# Design review: an antibody Fv against a Roseitalea SH3 protein

The starting design was an antibody Fv modelled against an SH3 domain-containing protein from unclassified Roseitalea, with VH making most of the contact.

Target sequence: MFFQFPPDTIVLGRMRYERPYENPISVRAGDAVRLDEVESKSTDIIGWVWCRGRDGREGWTPQAWLERRGEEWVIQRDFSALELNVEPGDRFLAHFGESGFLFVENARGEKGWVPDGAVELAVN

Starting design: VH: QVQLVQSGAEVKKPGSSVKVSCKASGGILYFRTVSWVRQAPGQGLEWMGGILPFRDTINYAQKFQGRVTITADESSAYMELSSLRSEDTAVYYCATPSSSPERIYFHYWGQGTLVTVSS VL: DIQMTQSPSTLSASVGDRVTITCRASQNIDYKLAWYQQKPGKAPNLLIYKIDKLHTGVPSRFSGSGSGTEFTLTISSLQPDDLATYYCQQGYETPTFGQGTKVEVK

Co-folded model of the target and the binder:
Amino acid sequence: MFFQFPPDTIVLGRMRYERPYENPISVRAGDAVRLDEVESKSTDIIGWVWCRGRDGREGWTPQAWLERRGEEWVIQRDFSALELNVEPGDRFLAHFGESGFLFVENARGEKGWVPDGAVELAVN
Amino acid sequence: QVQLVQSGAEVKKPGSSVKVSCKASGGILYFRTVSWVRQAPGQGLEWMGGILPFRDTINYAQKFQGRVTITADESSAYMELSSLRSEDTAVYYCATPSSSPERIYFHYWGQGTLVTVSS
Amino acid sequence: DIQMTQSPSTLSASVGDRVTITCRASQNIDYKLAWYQQKPGKAPNLLIYKIDKLHTGVPSRFSGSGSGTEFTLTISSLQPDDLATYYCQQGYETPTFGQGTKVEVK
Repeated sequence: MFFQFPPDTIVLGRMRYERPYENPISVRAGDAVRLDEVESKSTDIIGWVWCRGRDGREGWTPQAWLERRGEEWVIQRDFSALELNVEPGDRFLAHFGESGFLFVENARGEKGWVPDGAVELAVN
Repeated sequence: QVQLVQSGAEVKKPGSSVKVSCKASGGILYFRTVSWVRQAPGQGLEWMGGILPFRDTINYAQKFQGRVTITADESSAYMELSSLRSEDTAVYYCATPSSSPERIYFHYWGQGTLVTVSS
Repeated sequence: DIQMTQSPSTLSASVGDRVTITCRASQNIDYKLAWYQQKPGKAPNLLIYKIDKLHTGVPSRFSGSGSGTEFTLTISSLQPDDLATYYCQQGYETPTFGQGTKVEVK
């Protein structure tokens, strides 16, 4: 499910996470993507489907951001599947969440996804 | 270099239950699907089920539905098989893929846990 | 469930022989096929995934081929360390394994 964090929400790394892909799918709203139904069945992560963009890059893509147009799928928002590495104690600015992953920004200004289990809200 | 370590061998009576644990060095199982595969003496490999711990997403093979319970915490996964019969005598393995979202290739295996069911 | 049938069940070969093991699926499994090697008293080891991709550290004498429903594991020149039981496994849906092929010394 999609949700937004209040402005300036900080999350802290609590478990080490290594991103699995270095150059995954990156697309703009309105771009067509090819959904691979067979590969999409190879994960237990609900809400994400495996897609390929026109430039050949692939990655896990939020199913809720796709609309079917005839025989193809169209992404409804700008989307990059890039994830970020997490170390315990890392600080991130949290923007929004989708289907078990958070879209965040690290101290170097890099934006990407982390699993919600790798981070926790900062305690005041 | 993931290394999976399982709990020790067990001898059980018919009708009882057994719970086998699996732990990765460094506690990295939390983001990987952990599968359980068994092998009866002199027989082939049989997938029983799996869990993705941080999502608590659990799948069971139909044959074991109702008798197997698979759970996990942040460092370990567990498989419990109830109503044991002599044909449940087997080595039980845990196994994980190399990447966190994948559940279909078993890159790393535990050493196995022998469960013997006899009267 | 998808049935995986291996042939032969037992294979006798000499060191240096070319060994071929066949695996047949009861339906199309696309590229979702893996091969494992198991020595007595040990856990299985992944050899090949996605039909023909060698897992890290697997000797190049191992190769895989096939498509759809029929797949082959080949050992180009059998070595003493290769005497084991070999299993295919589909990952198209609920994972299932072939019954195994035991490779023995002739």

Numbering is sequential along each chain; binder residues carry VH or VL, and unprefixed residues are the target's. VH F31 lay against M15, Y17, P115, G117 and A118, and VH F54 against I45, F101 and P115. CDR-H3 ran along K41 to D44, while VL met V38 and E39. Salt bridges joined VH R55 to D116 and VH E74 to R14.

All structures and binding effects described here were predicted computationally, not measured in a laboratory. Each step modified the template, the best design up to that point.

## 1. VH R103->K

VH R103 hydrogen-bonded to the K41 and S42 backbones, lay along S42 to D44 and formed a salt bridge with D44. After the swap, the interface was predicted to be far more stable, and this became the template. Lysine kept everything except the K41 bond. Its slimmer tip may fit better beside D44, but the contacts do not explain so large a gain.

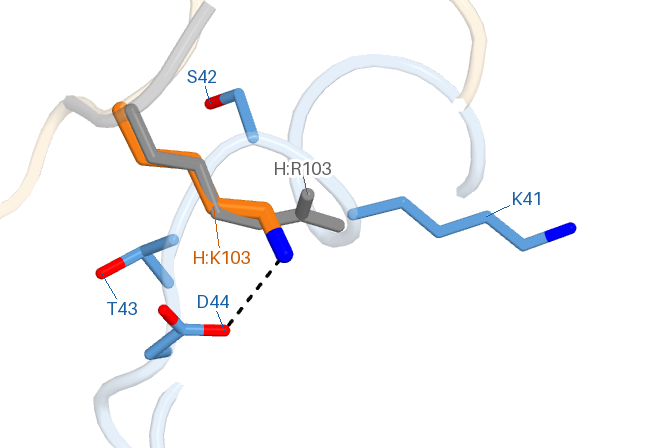
VH R103->K beside K41, S42, T43 and D44, with the old side chain gray, the new one orange and target residues blue. The close-ups each come from a single predicted structure, whose polar contacts are dashed; a bond that most other predictions lack is treated as absent in the text.

## 2. VH G27->N + VL K50->G

VH G27 only grazed M15, while VL K50 formed a salt bridge with E39. With these swaps, the binder was predicted to grip far worse, and the template stayed. No reliable binding pose emerged. Losing the salt bridge or glycine's backbone freedom in CDR-H1 could each have been responsible.

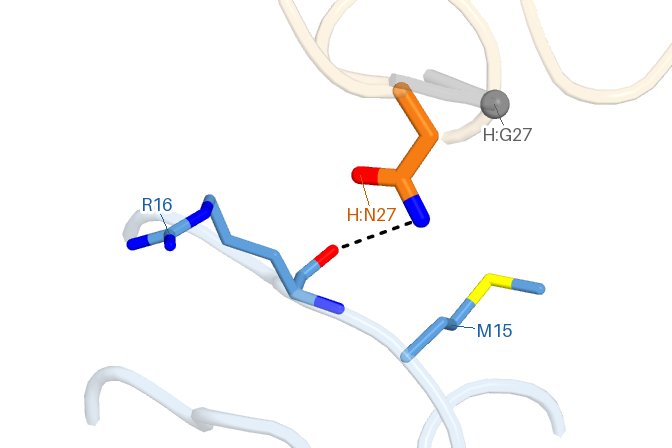
VH G27->N near M15 and R16.

## 3. VH F54->W + VH P101->Y

In the template, VH F54 touched I45 and P115; VH P101 rested on W60 and bonded to T43 through its backbone. The modelled interface became stronger, and both swaps were carried forward.

Tryptophan added G100, F101 and a hydrogen bond to D116. Tyrosine kept proline's contacts, reached P20, Y21, I45 and F101, and hydrogen-bonded to E83. Broader aromatic packing probably outweighed the costs: VH R55 lost its bonds to G100 and D116, and VH E102 came near the similarly charged E39. Neither swap can be credited alone.

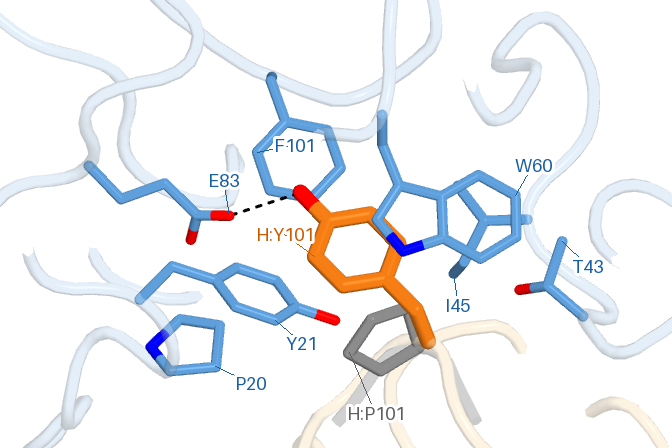
VH P101->Y among P20, Y21, T43, I45, W60, E83 and F101.

## 4. VH S100->M

VH S100 hydrogen-bonded to Y17. The variant was predicted to bind about as strongly as the template and was not adopted. Methionine lay against Y17, I45, F101 and P115, perhaps gaining just enough nonpolar contact to repay the lost bond.

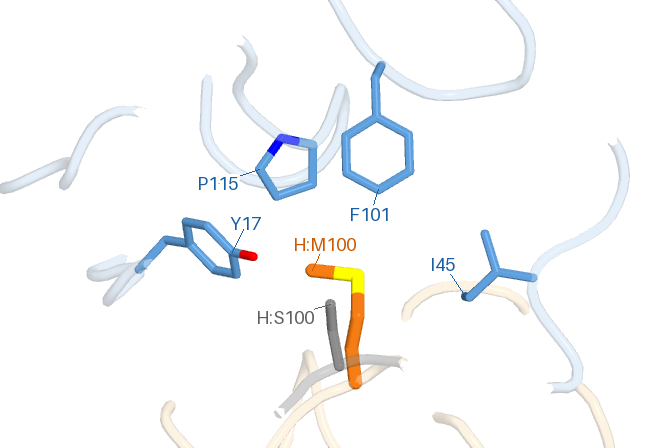
VH S100->M with Y17, I45, F101 and P115.

## 5. VH I104->T

VH I104 leaned on S42. The computed interface was about as stable as before, so isoleucine stayed. Threonine hydrogen-bonded to S42, and VL K32 gained a salt bridge with E39. Such polar bonds compete with water, which may explain the even trade.

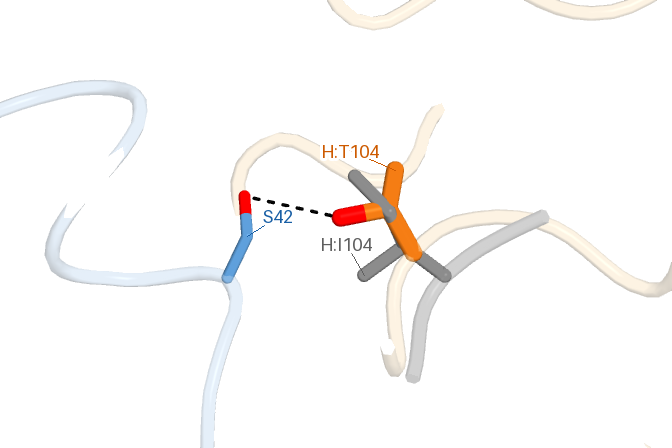
VH I104->T beside S42.

## 6. VH L52->F + VH K103->T

VH L52 brushed D44 and I45, while VH K103 followed S42 to D44 and paired with D44's charge. The predicted grip was worse, and both swaps were dropped. Phenylalanine touched I45; threonine bonded to the S42 backbone and touched D44 without a salt bridge. VH T57, VH S100 and VH Y101 also lost contacts. The missing charge is a plausible cause, though the phenylalanine may have contributed.

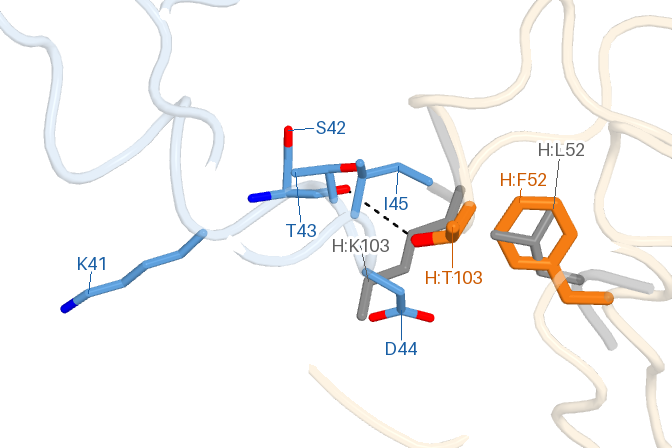
VH L52->F + VH K103->T along K41 to I45.

## 7. VH R55->Q + VH Y101->T

VH R55 only skimmed I45, S99 and G100, whereas VH Y101 contacted P20, Y21, T43, I45, W60, E83 and F101. The modelled interface became weaker, leaving the template unchanged. Glutamine found no lasting partner. Threonine kept T43, I45 and W60, hydrogen-bonding to the last, but lost the rest. Removing the ring probably mattered more, although it was not tested alone.

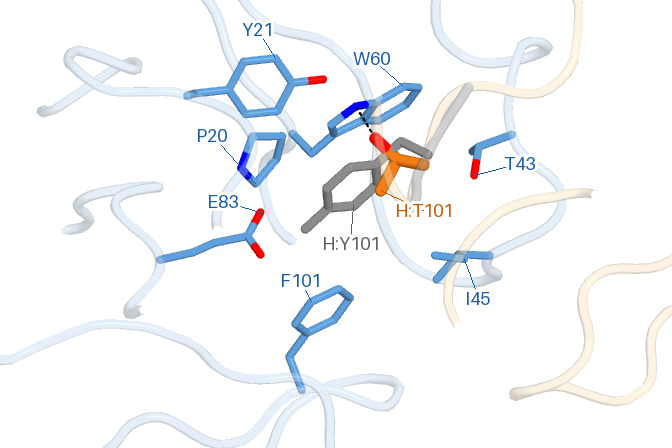
VH Y101->T among P20, Y21, T43, I45, W60, E83 and F101.

## 8. VH S100->R

This swap replaced the serine bonded to Y17 with a long, positive side chain. The variant was expected to bind more weakly than the template and was set aside. Arginine touched Y17 and E18 and bonded to the E18 backbone, while VH F31 lost M15. Accommodating it may have disturbed CDR-H1.

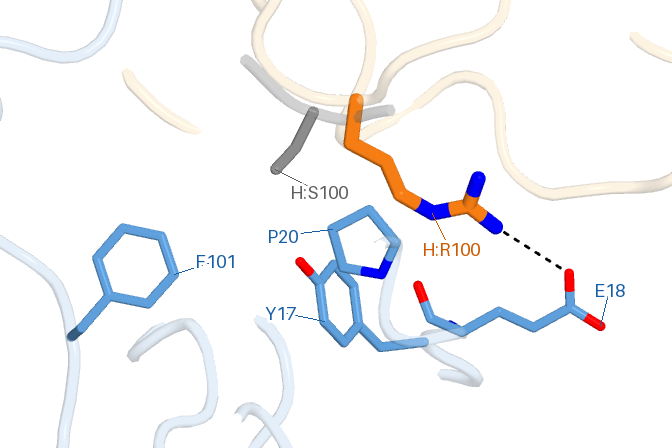
VH S100->R with Y17, E18, P20 and F101.

## 9. VH S100->P

Proline removed the hydroxyl of VH S100, whose hydrogen-bond partner was Y17. The interface was predicted to be about as stable as before, and serine was retained. The ring sat against Y17 and P20, so compact packing apparently could stand in for the bond.

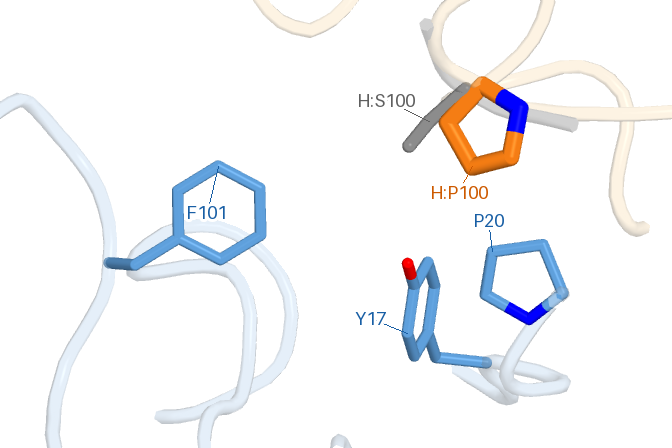
VH S100->P with Y17, P20 and F101.

## 10. VH S100->F

Here an aromatic ring replaced the serine bonded to Y17. The binder's modelled grip was worse, and the swap was discarded. Phenylalanine touched Y17 and E18, and VH Y101 gained a bond to Y17, but VH F31 again lost M15. The parallel with arginine suggests that bulk directed toward E18 unsettles neighbouring packing.

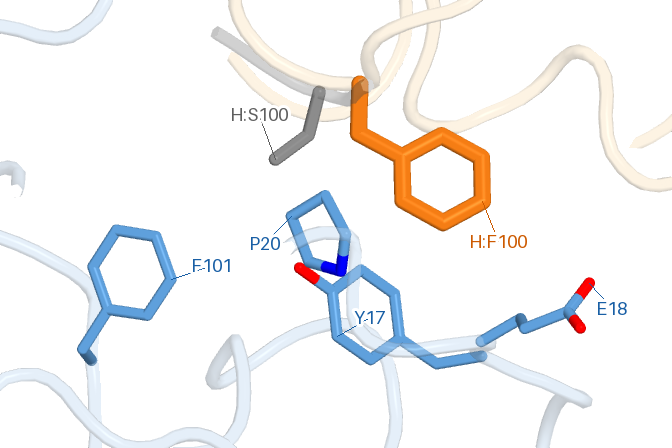
VH S100->F with Y17, E18, P20 and F101.

## 11. VH S99->K

VH S99 touched only P20. Under this swap, the predicted interface became stronger, giving a new template. Lysine lay against P20 and Y21 and hydrogen-bonded to the P20 backbone. VH I28 picked up M15, while VH R55 settled on I45 and regained its D116 salt bridge. The longer reach and these shifts seemingly outweighed VH S100 losing its Y17 bond and VH Y101 losing Y21.

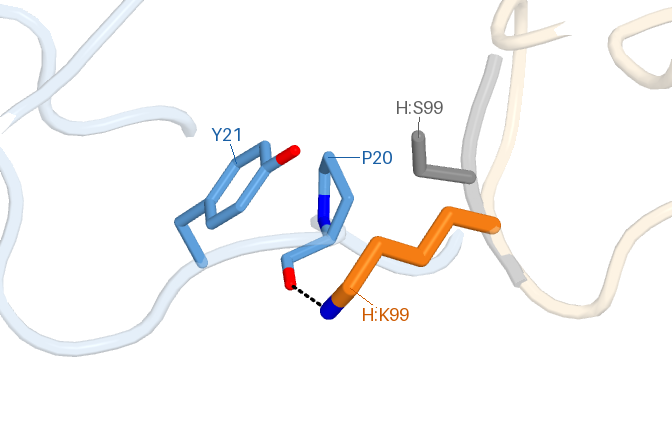
VH S99->K beside P20 and Y21.

## 12. VH Y101->R + VL K32->M

VH Y101 touched P20, I45, W60 and F101 and bonded to T43 and E83; VL K32 touched V38 and bonded to its backbone. Predicted binding roughly matched the template, which was kept.

Arginine retained T43, W60 and F101, added W48 and formed a salt bridge with E83. Methionine met V38 and K41, and contacts elsewhere were both gained and lost. Arginine may substitute for tyrosine by also reaching E83, though the swaps could have offset each other.

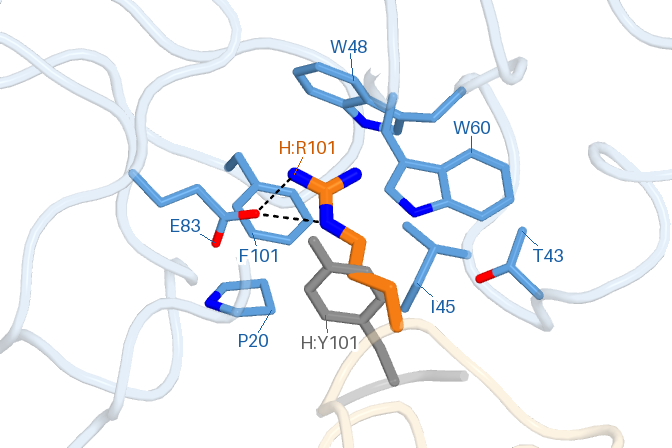
VH Y101->R among P20, T43, I45, W48, W60, E83 and F101.

## 13. VH S100->P

With VH K99 next door, VH S100 now touched Y17 without a hydrogen bond. After the swap, the computed interface was about equally stable, and the template stood. Proline again met Y17 and P20, suggesting that it fitted but added little.

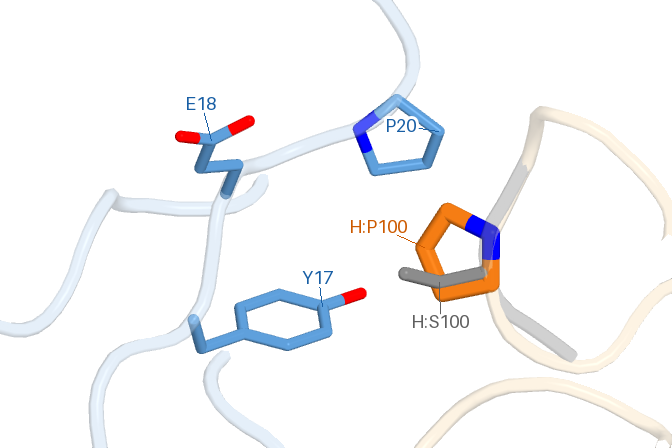
VH S100->P with Y17, E18 and P20.

## 14. VH E102->S

VH E102 hydrogen-bonded to Y21 and W60 and rested against the latter. With serine, the binder was predicted to grip worse, so glutamate stayed. Serine scarcely reached S42, while VH R55 lost I45 and VH S100 lost Y17. It was probably too short to bridge the two aromatic residues.

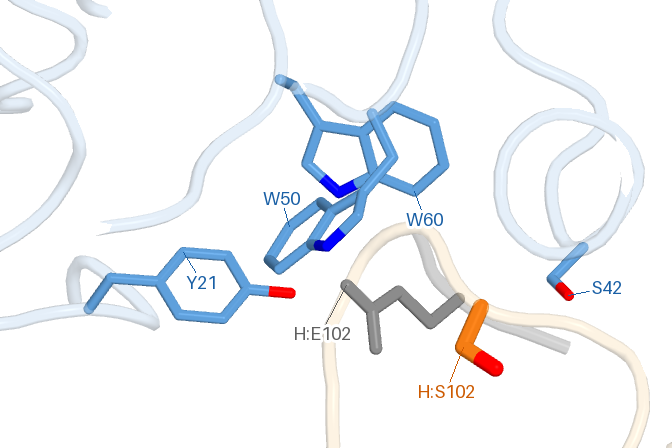
VH E102->S near Y21, S42, W50 and W60.

## 15. VH E102->W

The same glutamate, bonded to Y21 and W60, was exchanged for a large ring system. The modelled interface became weaker, and the swap was rejected. Tryptophan only grazed Y21, E39 and S42; among other shifts, VH Y101 traded W60 for Y17. With both small and large replacements falling short, glutamate's hydrogen-bond acceptors likely mattered more than size.

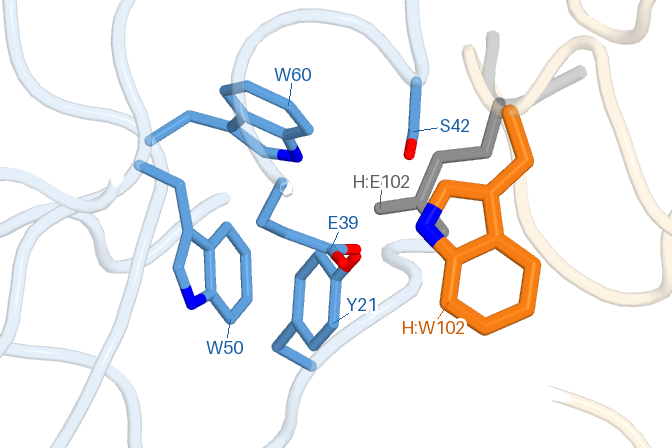
VH E102->W near Y21, E39, S42, W50 and W60.

## 16. VH Y30->R + VH F31->L

Both rings touched M15, and VH F31 also covered Y17, P115, G117 and A118. The variant was predicted to bind far more weakly than the template and was dropped.

Arginine kept M15 and bonded to the G117 backbone but sat near the positive R14. Leucine lost A118. Elsewhere, VH R55 lost its D116 salt bridge, VH N59 its D44 bond and VH E74 its M15 contact. Charge repulsion and thinner packing may both have contributed.

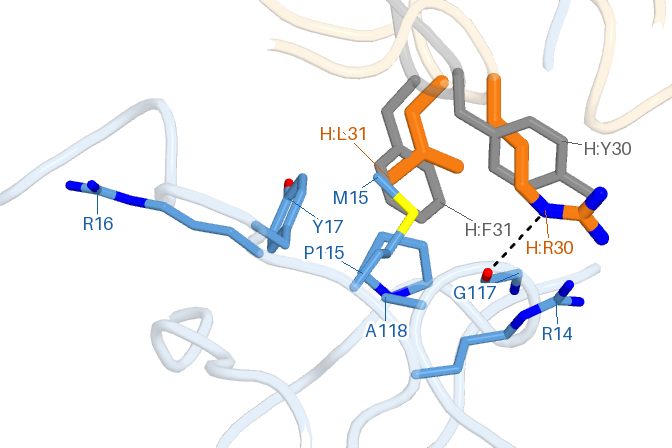
VH Y30->R + VH F31->L with R14 to Y17, P115, G117 and A118.

## The final design and what the target wants

The best design came from step 11 and carried VH F54->W + VH S99->K + VH P101->Y + VH R103->K. It was predicted to bind far better than the start, with a confidently modelled interface.

Final design: VH: QVQLVQSGAEVKKPGSSVKVSCKASGGILYFRTVSWVRQAPGQGLEWMGGILPWRDTINYAQKFQGRVTITADESSAYMELSSLRSEDTAVYYCATPSKSYEKIYFHYWGQGTLVTVSS VL: DIQMTQSPSTLSASVGDRVTITCRASQNIDYKLAWYQQKPGKAPNLLIYKIDKLHTGVPSRFSGSGSGTEFTLTISSLQPDDLATYYCQQGYETPTFGQGTKVEVK

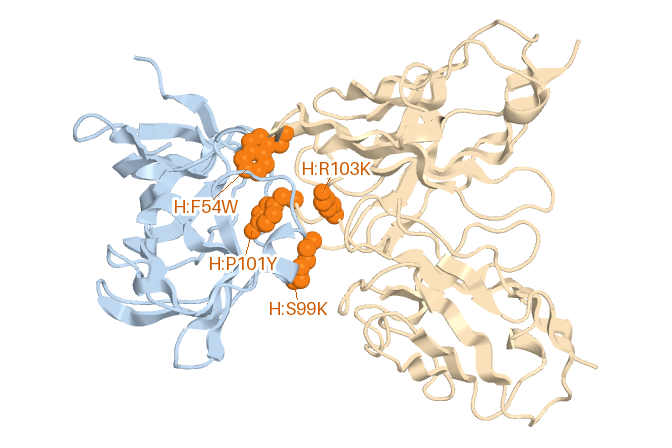
The final complex, with the target pale blue, the binder pale orange and side chains that differ from the start as orange spheres.

The predictions favor aromatic cover for the target's nonpolar surface: VH F31 over M15, Y17 and P115, VH W54 over I45 and F101, and VH Y101 spanning W60 and E83, where arginine may also serve. All three preferences rest on paired swaps.

Single swaps support lysine at VH 99 beside P20 and Y21, glutamate at VH 102 bonding to Y21 and W60, and lysine at VH 103 opposite D44. CDR-L1 completes the site at V38 and E39. VH 100 tolerates serine, proline or methionine, and VH 104 isoleucine or threonine.

The predictions disfavor arginine or phenylalanine at VH 100 and serine or tryptophan at VH 102. Less certainly, because other swaps came with them, they also argue against shrinking VH 31 or VH 101, removing the charge at VH 103 or VL 50, replacing VH G27, or placing a positive side chain near R14.